Student: The target is cytoplasmic dynein light chain from Eimeriidae: MTSSQSEVDDVLRVWLASNPSVVGYVVINTDGIPIRHHEKLSRERAVHYTALLTSFCAKARQCMRELFTTDGELTTVRLRTKEGLEFITCQLISGYALIAIQNCTEKPYDNGDASQSAAPEGQEA

The starting minibinder is: DWKSLSRKERMRIVFPKMRELVKDDPVLKKLKDQSVVVEVGNPDINPYAKILAKVFRKLLKILGQ

Here is the predicted structure of the unmutated complex.
């Protein structure tokens, strides 16, 4: 039954071709184990990002639960590092997760709320 | 209520709380030495998150979810 693995690879390939800003990814199963990762990521890095981002998502879910009465809607968490990488994680509450690592460095989030009027220029500067 | 808040209000409330939660976590502590920007929200607002959500749903179908 290798057809589902081949289909997974096809989806990932199309996604990477359509989104060159993506410089890494990790697919994580229901046990929190990375089952696929970007060719340019070592397994060590994939495991590291998995641990980091699943912990971060758990904290985000806790945050939503403590601040609001409804926390079941959290499906996506976005973390932006000082180096300009963005880690975007989609996760089901009790299921698979997908981490994308992107070079989305245009107009980094400034300190505080200094966004008076920002006109996004789309994909490229 | 989360949906009744603007994006600016969401970030104003969520960001300080996330910083508190991250600083106490043994794995996430090392993010303290870096500038951490946190956005938590529905993918319909962020274009990169929307794309990722579509990819994720395709993968879930293939993986039998």
């Amino acid at each position: 039954m290798t057809s589902s693995q081949s289909e997974v690879d096809d989806v990932l390939r199309v996604w990477l071709a359509s989104n060159p800003s993506v410089v890494g990814y990790v697919v994580i199963n229901t046990d929190g184990i990375p089952i696929r990762h970007h060719e340019k990521l070592s397994r060590e890095r994939a495991v590291h990002y998995t641990a980091l981002l699943t912990s971060f998502c758990a904290k985000a879910r806790q945050c939503m639960r403590e601040l609001f009465t409804t926390d079941g809607e959290l499906t996506t968490v976005r973390l932006r590092t000082k180096e300009g990488l963005e880690f975007i994680t989609c996760q089901l509450i009790s299921g698979y997760a997908l981490i994308a690592i992107q070079n989305c460095t245009e107009k980094p989030y400034d300190n505080g709320d200094a966004s008076q009027s920002a006109a996004p220029e789309g994909q490229e500067a | 209520d989360w949906k009744s808040l603007s994006r600016k209000e969401r970030m104003r409330i969520v960001f300080p709380k996330m910083r508190e939660l991250v600083k106490d976590d043994p794995v996430l502590k090392k993010l303290k030495d870096q500038s951490v920007v946190v956005e938590v929200g529905n993918p319909d607002i962020n274009p990169y998150a929307k794309i990722l959500a579509k990819v994720f749903r395709k993968l879930l179908k293939i993986l039998g979810q």

Where do they meet?

Tutor: The binder's first two helices cover the target helix bearing Phe56 and Cys63, and its strand pairs with the target's at Arg78 and Arg80. Its third helix lies across a largely nonpolar target surface that includes Val8, Trp15, Tyr96 and Leu98. All structures and binding effects here are computed predictions, with no experiment behind them.

Student: What does L52Y do in the binder's third helix?

Tutor: It is expected to make little difference, so the parent sequence, our best design so far, stays. Tyrosine keeps leucine's contacts with target Trp15, Ile88 and Ala100, but trades Cys90 and Leu98 for a hydrogen bond to Gln102. Gain and loss may cancel.

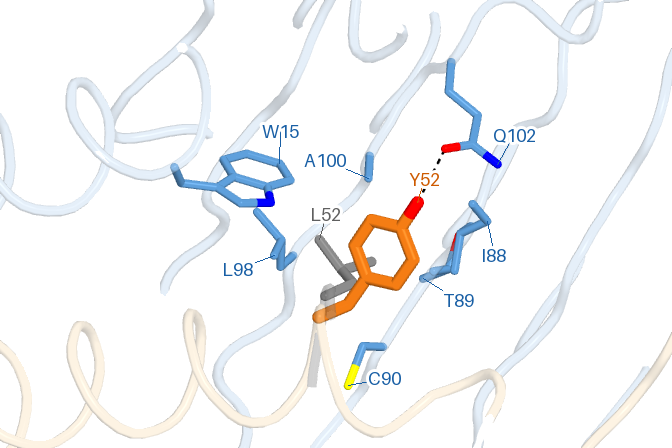
L52Y, with the old side chain gray, the new one orange, and target residues including Trp15 and Gln102 blue. Dashes in these pictures mark polar contacts in a single prediction; the description keeps to bonds found in a majority of the models.

Student: And M18Y, L28T and F56M together?

Tutor: They are expected to hurt badly. In the parent, binder Met18 and Leu28 flank target Phe56, while the binder's own Phe56 rests against target Leu92 and Tyr96. The mutant cannot be placed reliably, so contacts cannot tell us which mutation is responsible.

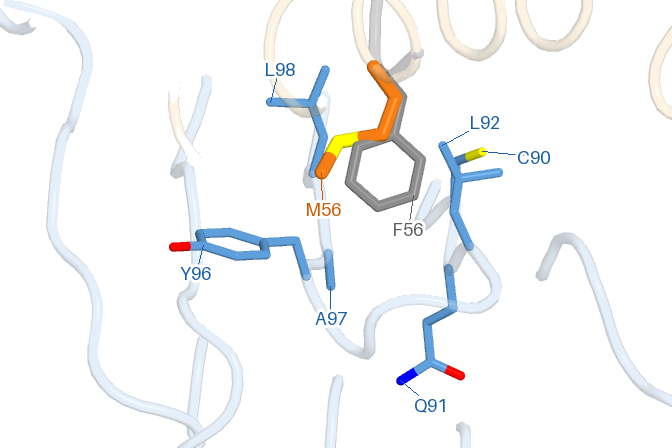
F56M with target Cys90, Leu92, Tyr96 and Leu98.

Student: What about F56Y?

Tutor: This is expected to help, and it becomes the parent sequence. The ring keeps its neighbors and adds target Leu74, while the hydroxyl hydrogen-bonds to the backbone of target Leu92 and Tyr96. Tyrosine probably suits a greasy pocket edged with polar backbone groups.

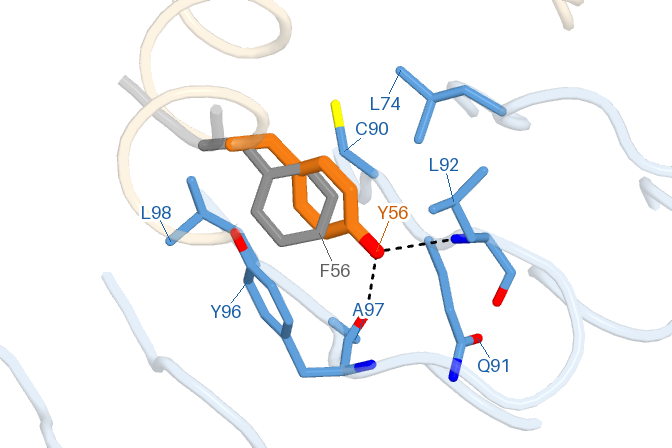
F56Y with target Leu74, Leu92 and Tyr96.

Student: How does the mutant with S35Q, V40W, P43Y and L52E fare?

Tutor: That set is expected to hurt greatly. Binder Gln35 reaches target Tyr109 and binder Tyr43 finds target Leu92, but binder position 40 leaves target Met64, and binder Glu52 holds none of leucine's contacts. A charge facing that nonpolar surface is a plausible cause, though it is not isolated.

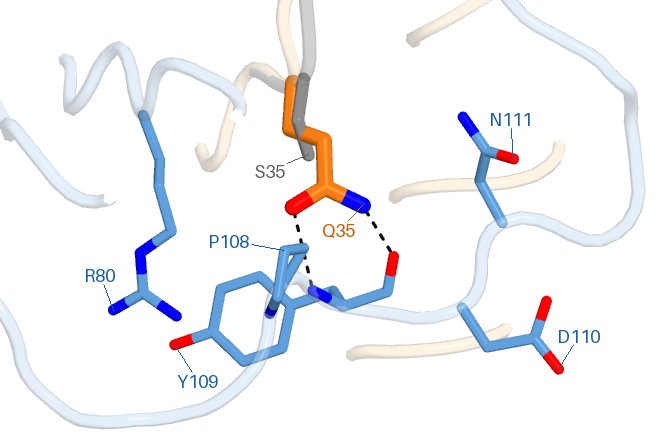
S35Q with target Arg80, Pro108 and Tyr109.

Student: Suppose we take L5M, Q34D, N46D and A49I.

Tutor: They are expected to hurt. Binder Asp46 forms a salt bridge with target Arg78, and binder Ile49 meets target Thr76 and Ile88. However, binder Met5 only grazes target Phe68, binder position 34 leaves target Leu79, and backbone bonds to target Arg80 and Leu74 disappear. Weaker strand pairing may outweigh the gains.

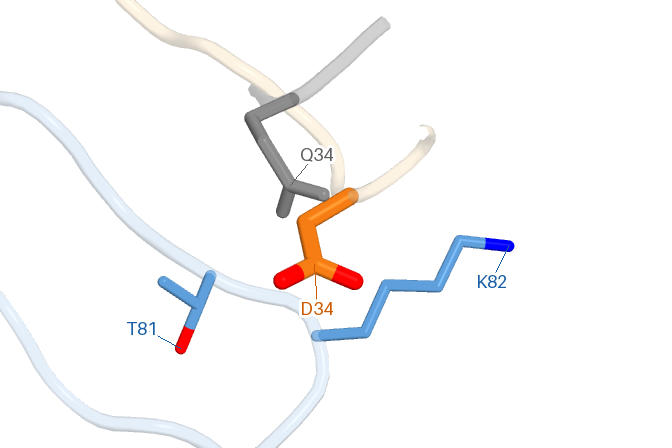
Q34D with target Thr81 and Lys82, the old binder overlaid on the new pose.

Student: What happens with V37T, in the binder's strand?

Tutor: On this parent it is expected to hurt. Threonine keeps the backbone bond to target Arg78 but loses valine's packing against it, perhaps because a hydroxyl suits arginine's hydrocarbon stem less than a methyl does.

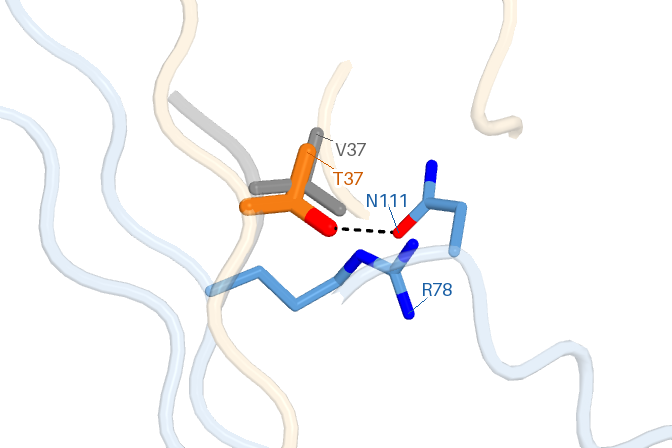
V37T with target Arg78 and Asn111.

Student: And L21M, V38A and L63D?

Tutor: These are expected to hurt as well. The binder shifts, and its small Ala38 sits by target Arg78, giving up valine's contacts with Ala60, Met64 and Val77. Binder Asp63 loses target Val8 and scarcely reaches Tyr96, while binder Met21 adds target Gln62. Lost nonpolar packing is a likely cost.

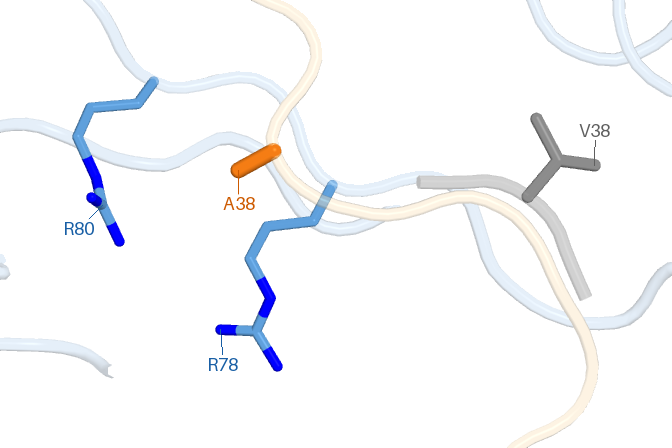
V38A with target Arg78 and Arg80, the old binder overlaid on the new pose.

Student: What comes of I13A, L28F, L59K and L63G?

Tutor: The combination is expected to hurt severely. Binder Phe28 keeps leucine's partners, but the pose moves and binder Ala13 hardly reaches target Leu67 and Phe68. In the binder's third helix, Lys59 and Gly63 give up the leucines' firm contact around target Val8. Stripping nonpolar bulk from both regions probably matters.

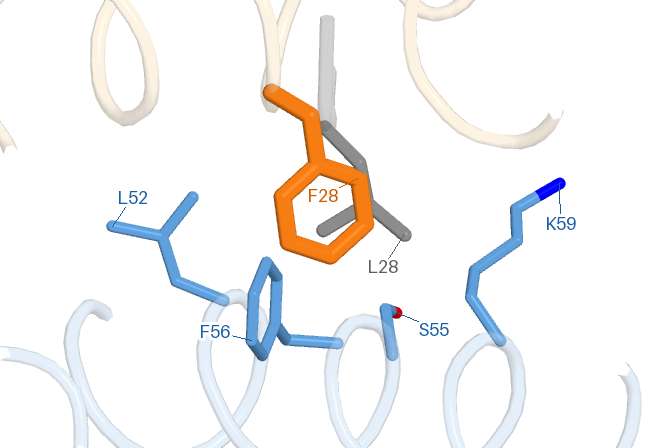
L28F with target Leu52, Ser55, Phe56 and Lys59.

Student: How about R57N, L59Q and Q65K?

Tutor: They are expected to hurt. In a shifted pose, binder position 59 trades target Val8, Val11 and Leu98 for Ile35 and Tyr96. Binder Asn57 and Lys65 have no stable partners, whereas Gln65 lay against target Tyr96. Polar glutamine may be a poor substitute for leucine, although the mutations cannot be separated here.

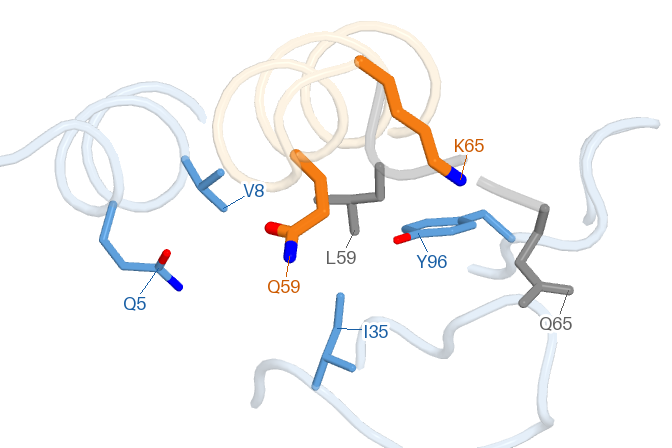
L59Q and Q65K with target Val8, Ile35 and Tyr96, the old binder overlaid on the new pose.

Student: What do L28H, Y48T and L60V give?

Tutor: This set is expected to hurt. Binder Thr48 gains a hydrogen bond to target Gln102, but binder His28 loses target Ser55 and Lys59, and binder Val60 loses target Leu92. The new bond may not repay the packing those leucines supplied.

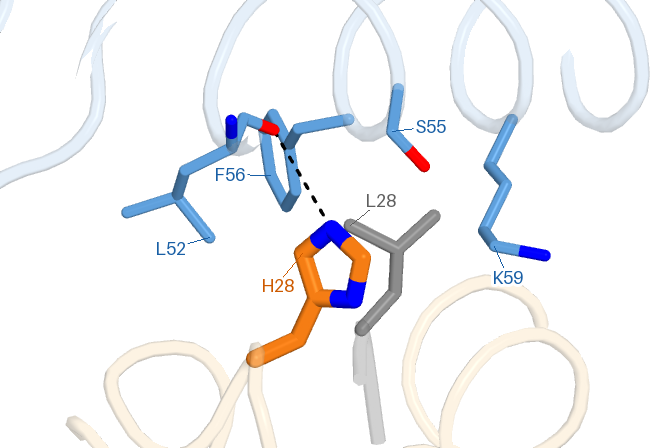
L28H with target Leu52, Ser55, Phe56 and Lys59.

Student: And K32M, V37T and V40L?

Tutor: Together they are expected to help greatly, making this the new parent sequence. Binder Met32 lies against target Phe56, where lysine had no lasting contact. The longer binder Leu40 keeps target Met64 and swaps Glu73 for Ala60, Cys63 and Val77, plausibly filling a nonpolar hollow. Binder position 37 now pairs with target Arg80 instead of Arg78. Since V37T alone is unfavorable, its companions may either outweigh it or change its setting.

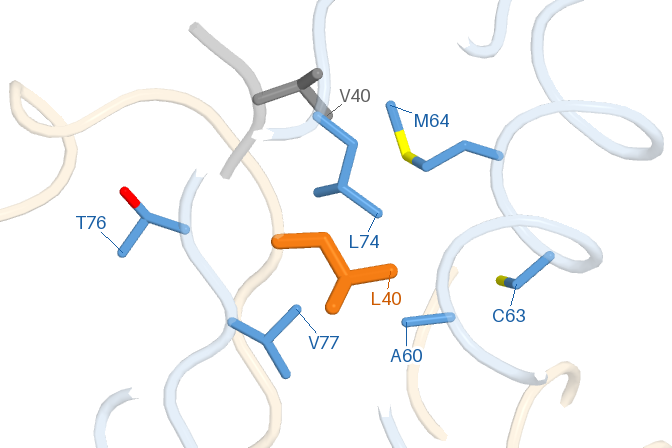
V40L with target Ala60, Cys63, Met64 and Val77, the old binder overlaid on the new pose.

Student: From there, what about L21I, N46Q, L59I and L63F?

Tutor: They are expected to hurt. Binder Ile21 stays beside target Gln62 and Cys63, but the pose shifts, leaving binder Gln46 and Phe63 without stable partners. Binder Ile59 only brushes the target, losing its Val11, Leu12 and Leu98. Shape may matter here as well as hydrophobicity.

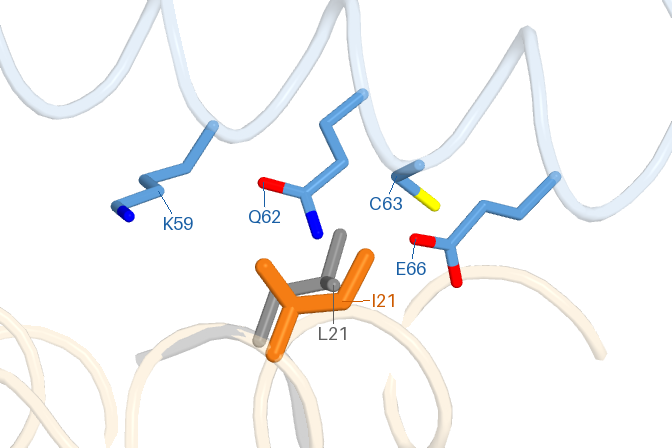
L21I with target Lys59, Gln62 and Cys63.

Student: How do L21F, N46D and Y48Q compare?

Tutor: They are expected to leave binding about the same, so the parent stays. Binder Phe21 adds target Glu66, and binder Gln48 hydrogen-bonds to target Gln102. Binder Asp46 forms a salt bridge with target Arg78 but also nears the like-charged Glu106, and binder Leu40 loses some packing. These effects may balance.

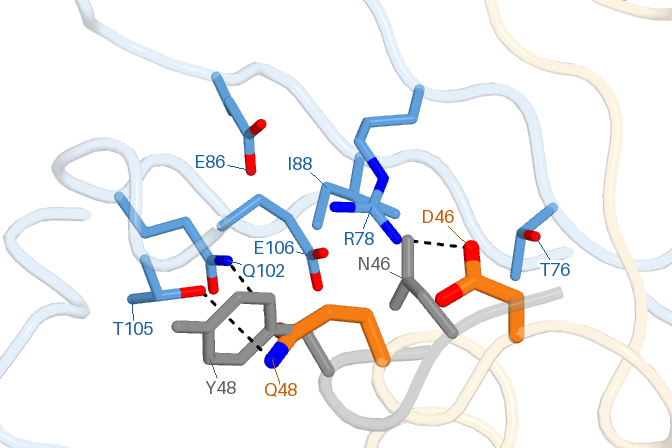
Y48Q and N46D with target Arg78, Gln102 and Glu106.

Student: What of M11I, N46I, Y48E and L52V?

Tutor: This set is expected to help, and it joins the parent sequence. Binder Ile11 reaches target Tyr109 and Asn111, where methionine had no firm partner. Binder Ile46 settles against target Thr76 and Arg78, and binder position 48 moves from target Cys104 to Arg78 and Glu86. Binder Val52 keeps target Ile88, Leu98 and Ala100 while losing Trp15 and Cys90. Broader packing may explain the gain, but no single mutation can be credited.

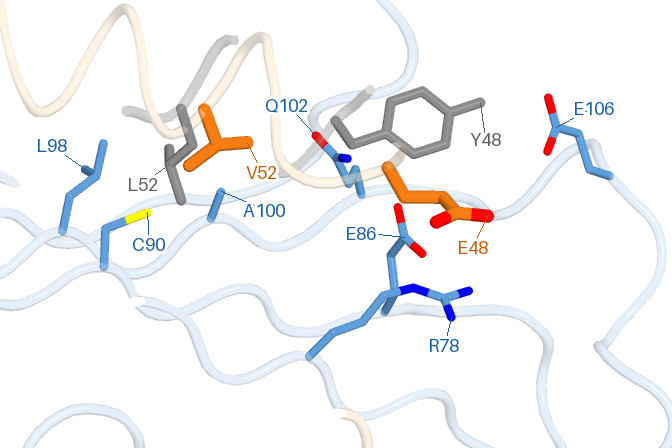
L52V and Y48E with target Arg78, Glu86, Leu98 and Ala100.

Student: What does L59K do alone?

Tutor: It is expected to hurt badly. Leucine nestles among target Val8, Val11, Leu12 and Leu98, whereas lysine finds no lasting contact, and binder Tyr56 loses its hydrogen bonds to the target backbone too. This patch probably cannot accommodate a charge, which unsettles the neighboring part of the helix.

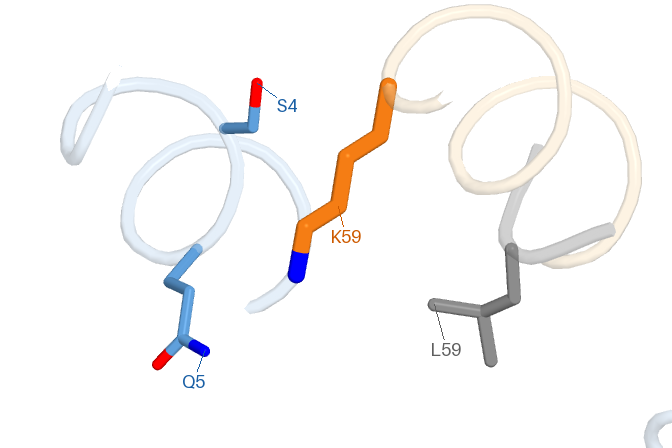
L59K with target Ser4 and Gln5, the old binder overlaid on the new pose.

Student: And L5K?

Tutor: No real change is expected, and the parent is kept. The binder's loop residue loses its contact with target Phe68, which suggests that this contact contributes little.

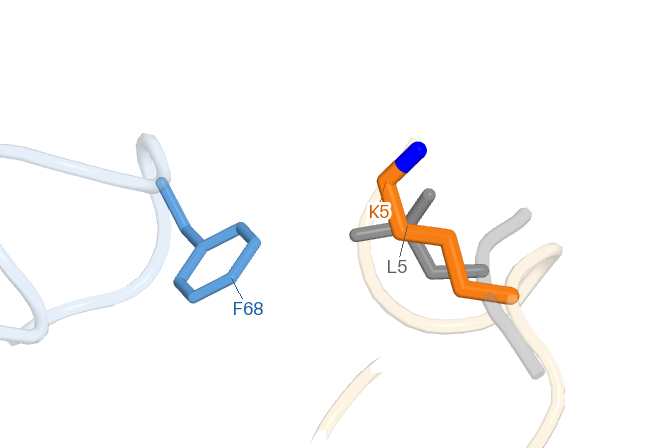
L5K with target Phe68.

Student: Which design comes out best overall?

Tutor: The one carrying M11I, K32M, V37T, V40L, N46I, Y48E, L52V and F56Y. Together these are expected to help greatly relative to the start, and the interface is predicted with confidence. Its sequence is: DWKSLSRKERIRIVFPKMRELVKDDPVLKKLMDQSVTVELGNPDIIPEAKIVAKVYRKLLKILGQ

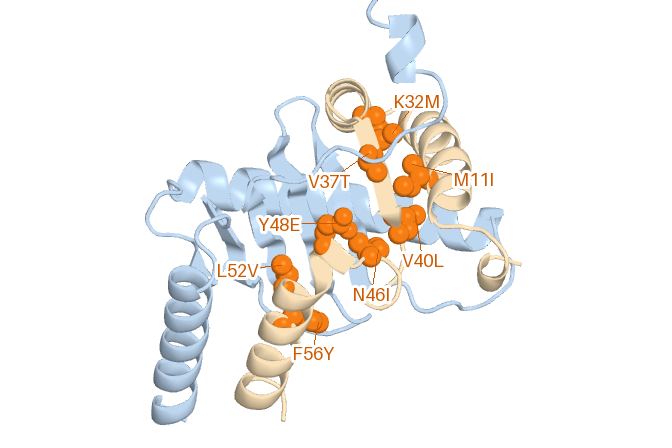
The final complex, with the target pale blue, the binder pale orange, and side chains that differ from the start as orange spheres.

Student: So what does this target want from a binder?

Tutor: The predictions favor a paired strand with nonpolar packing on both sides. The binder's backbone from positions 34 to 41 pairs along target Thr75 to Lys82, with binder Glu39 countering target Arg78. On one side, binder Met18, Leu28, Leu31, Met32 and Leu40 cover the target helix around Phe56 and Cys63.

On the other side, single mutations give the clearest evidence: binder position 56 favors tyrosine, which both packs and hydrogen-bonds, and 59 strongly favors leucine over lysine. Grouped mutations suggest keeping binder 52 uncharged and largely nonpolar, with leucines at 60 and 63, while position 5 tolerates lysine on its own. Above all, the predictions favor keeping charged or polar side chains off the patch around target Val8 and Leu98, and avoiding new polar bonds that come at the cost of packing or strand pairing.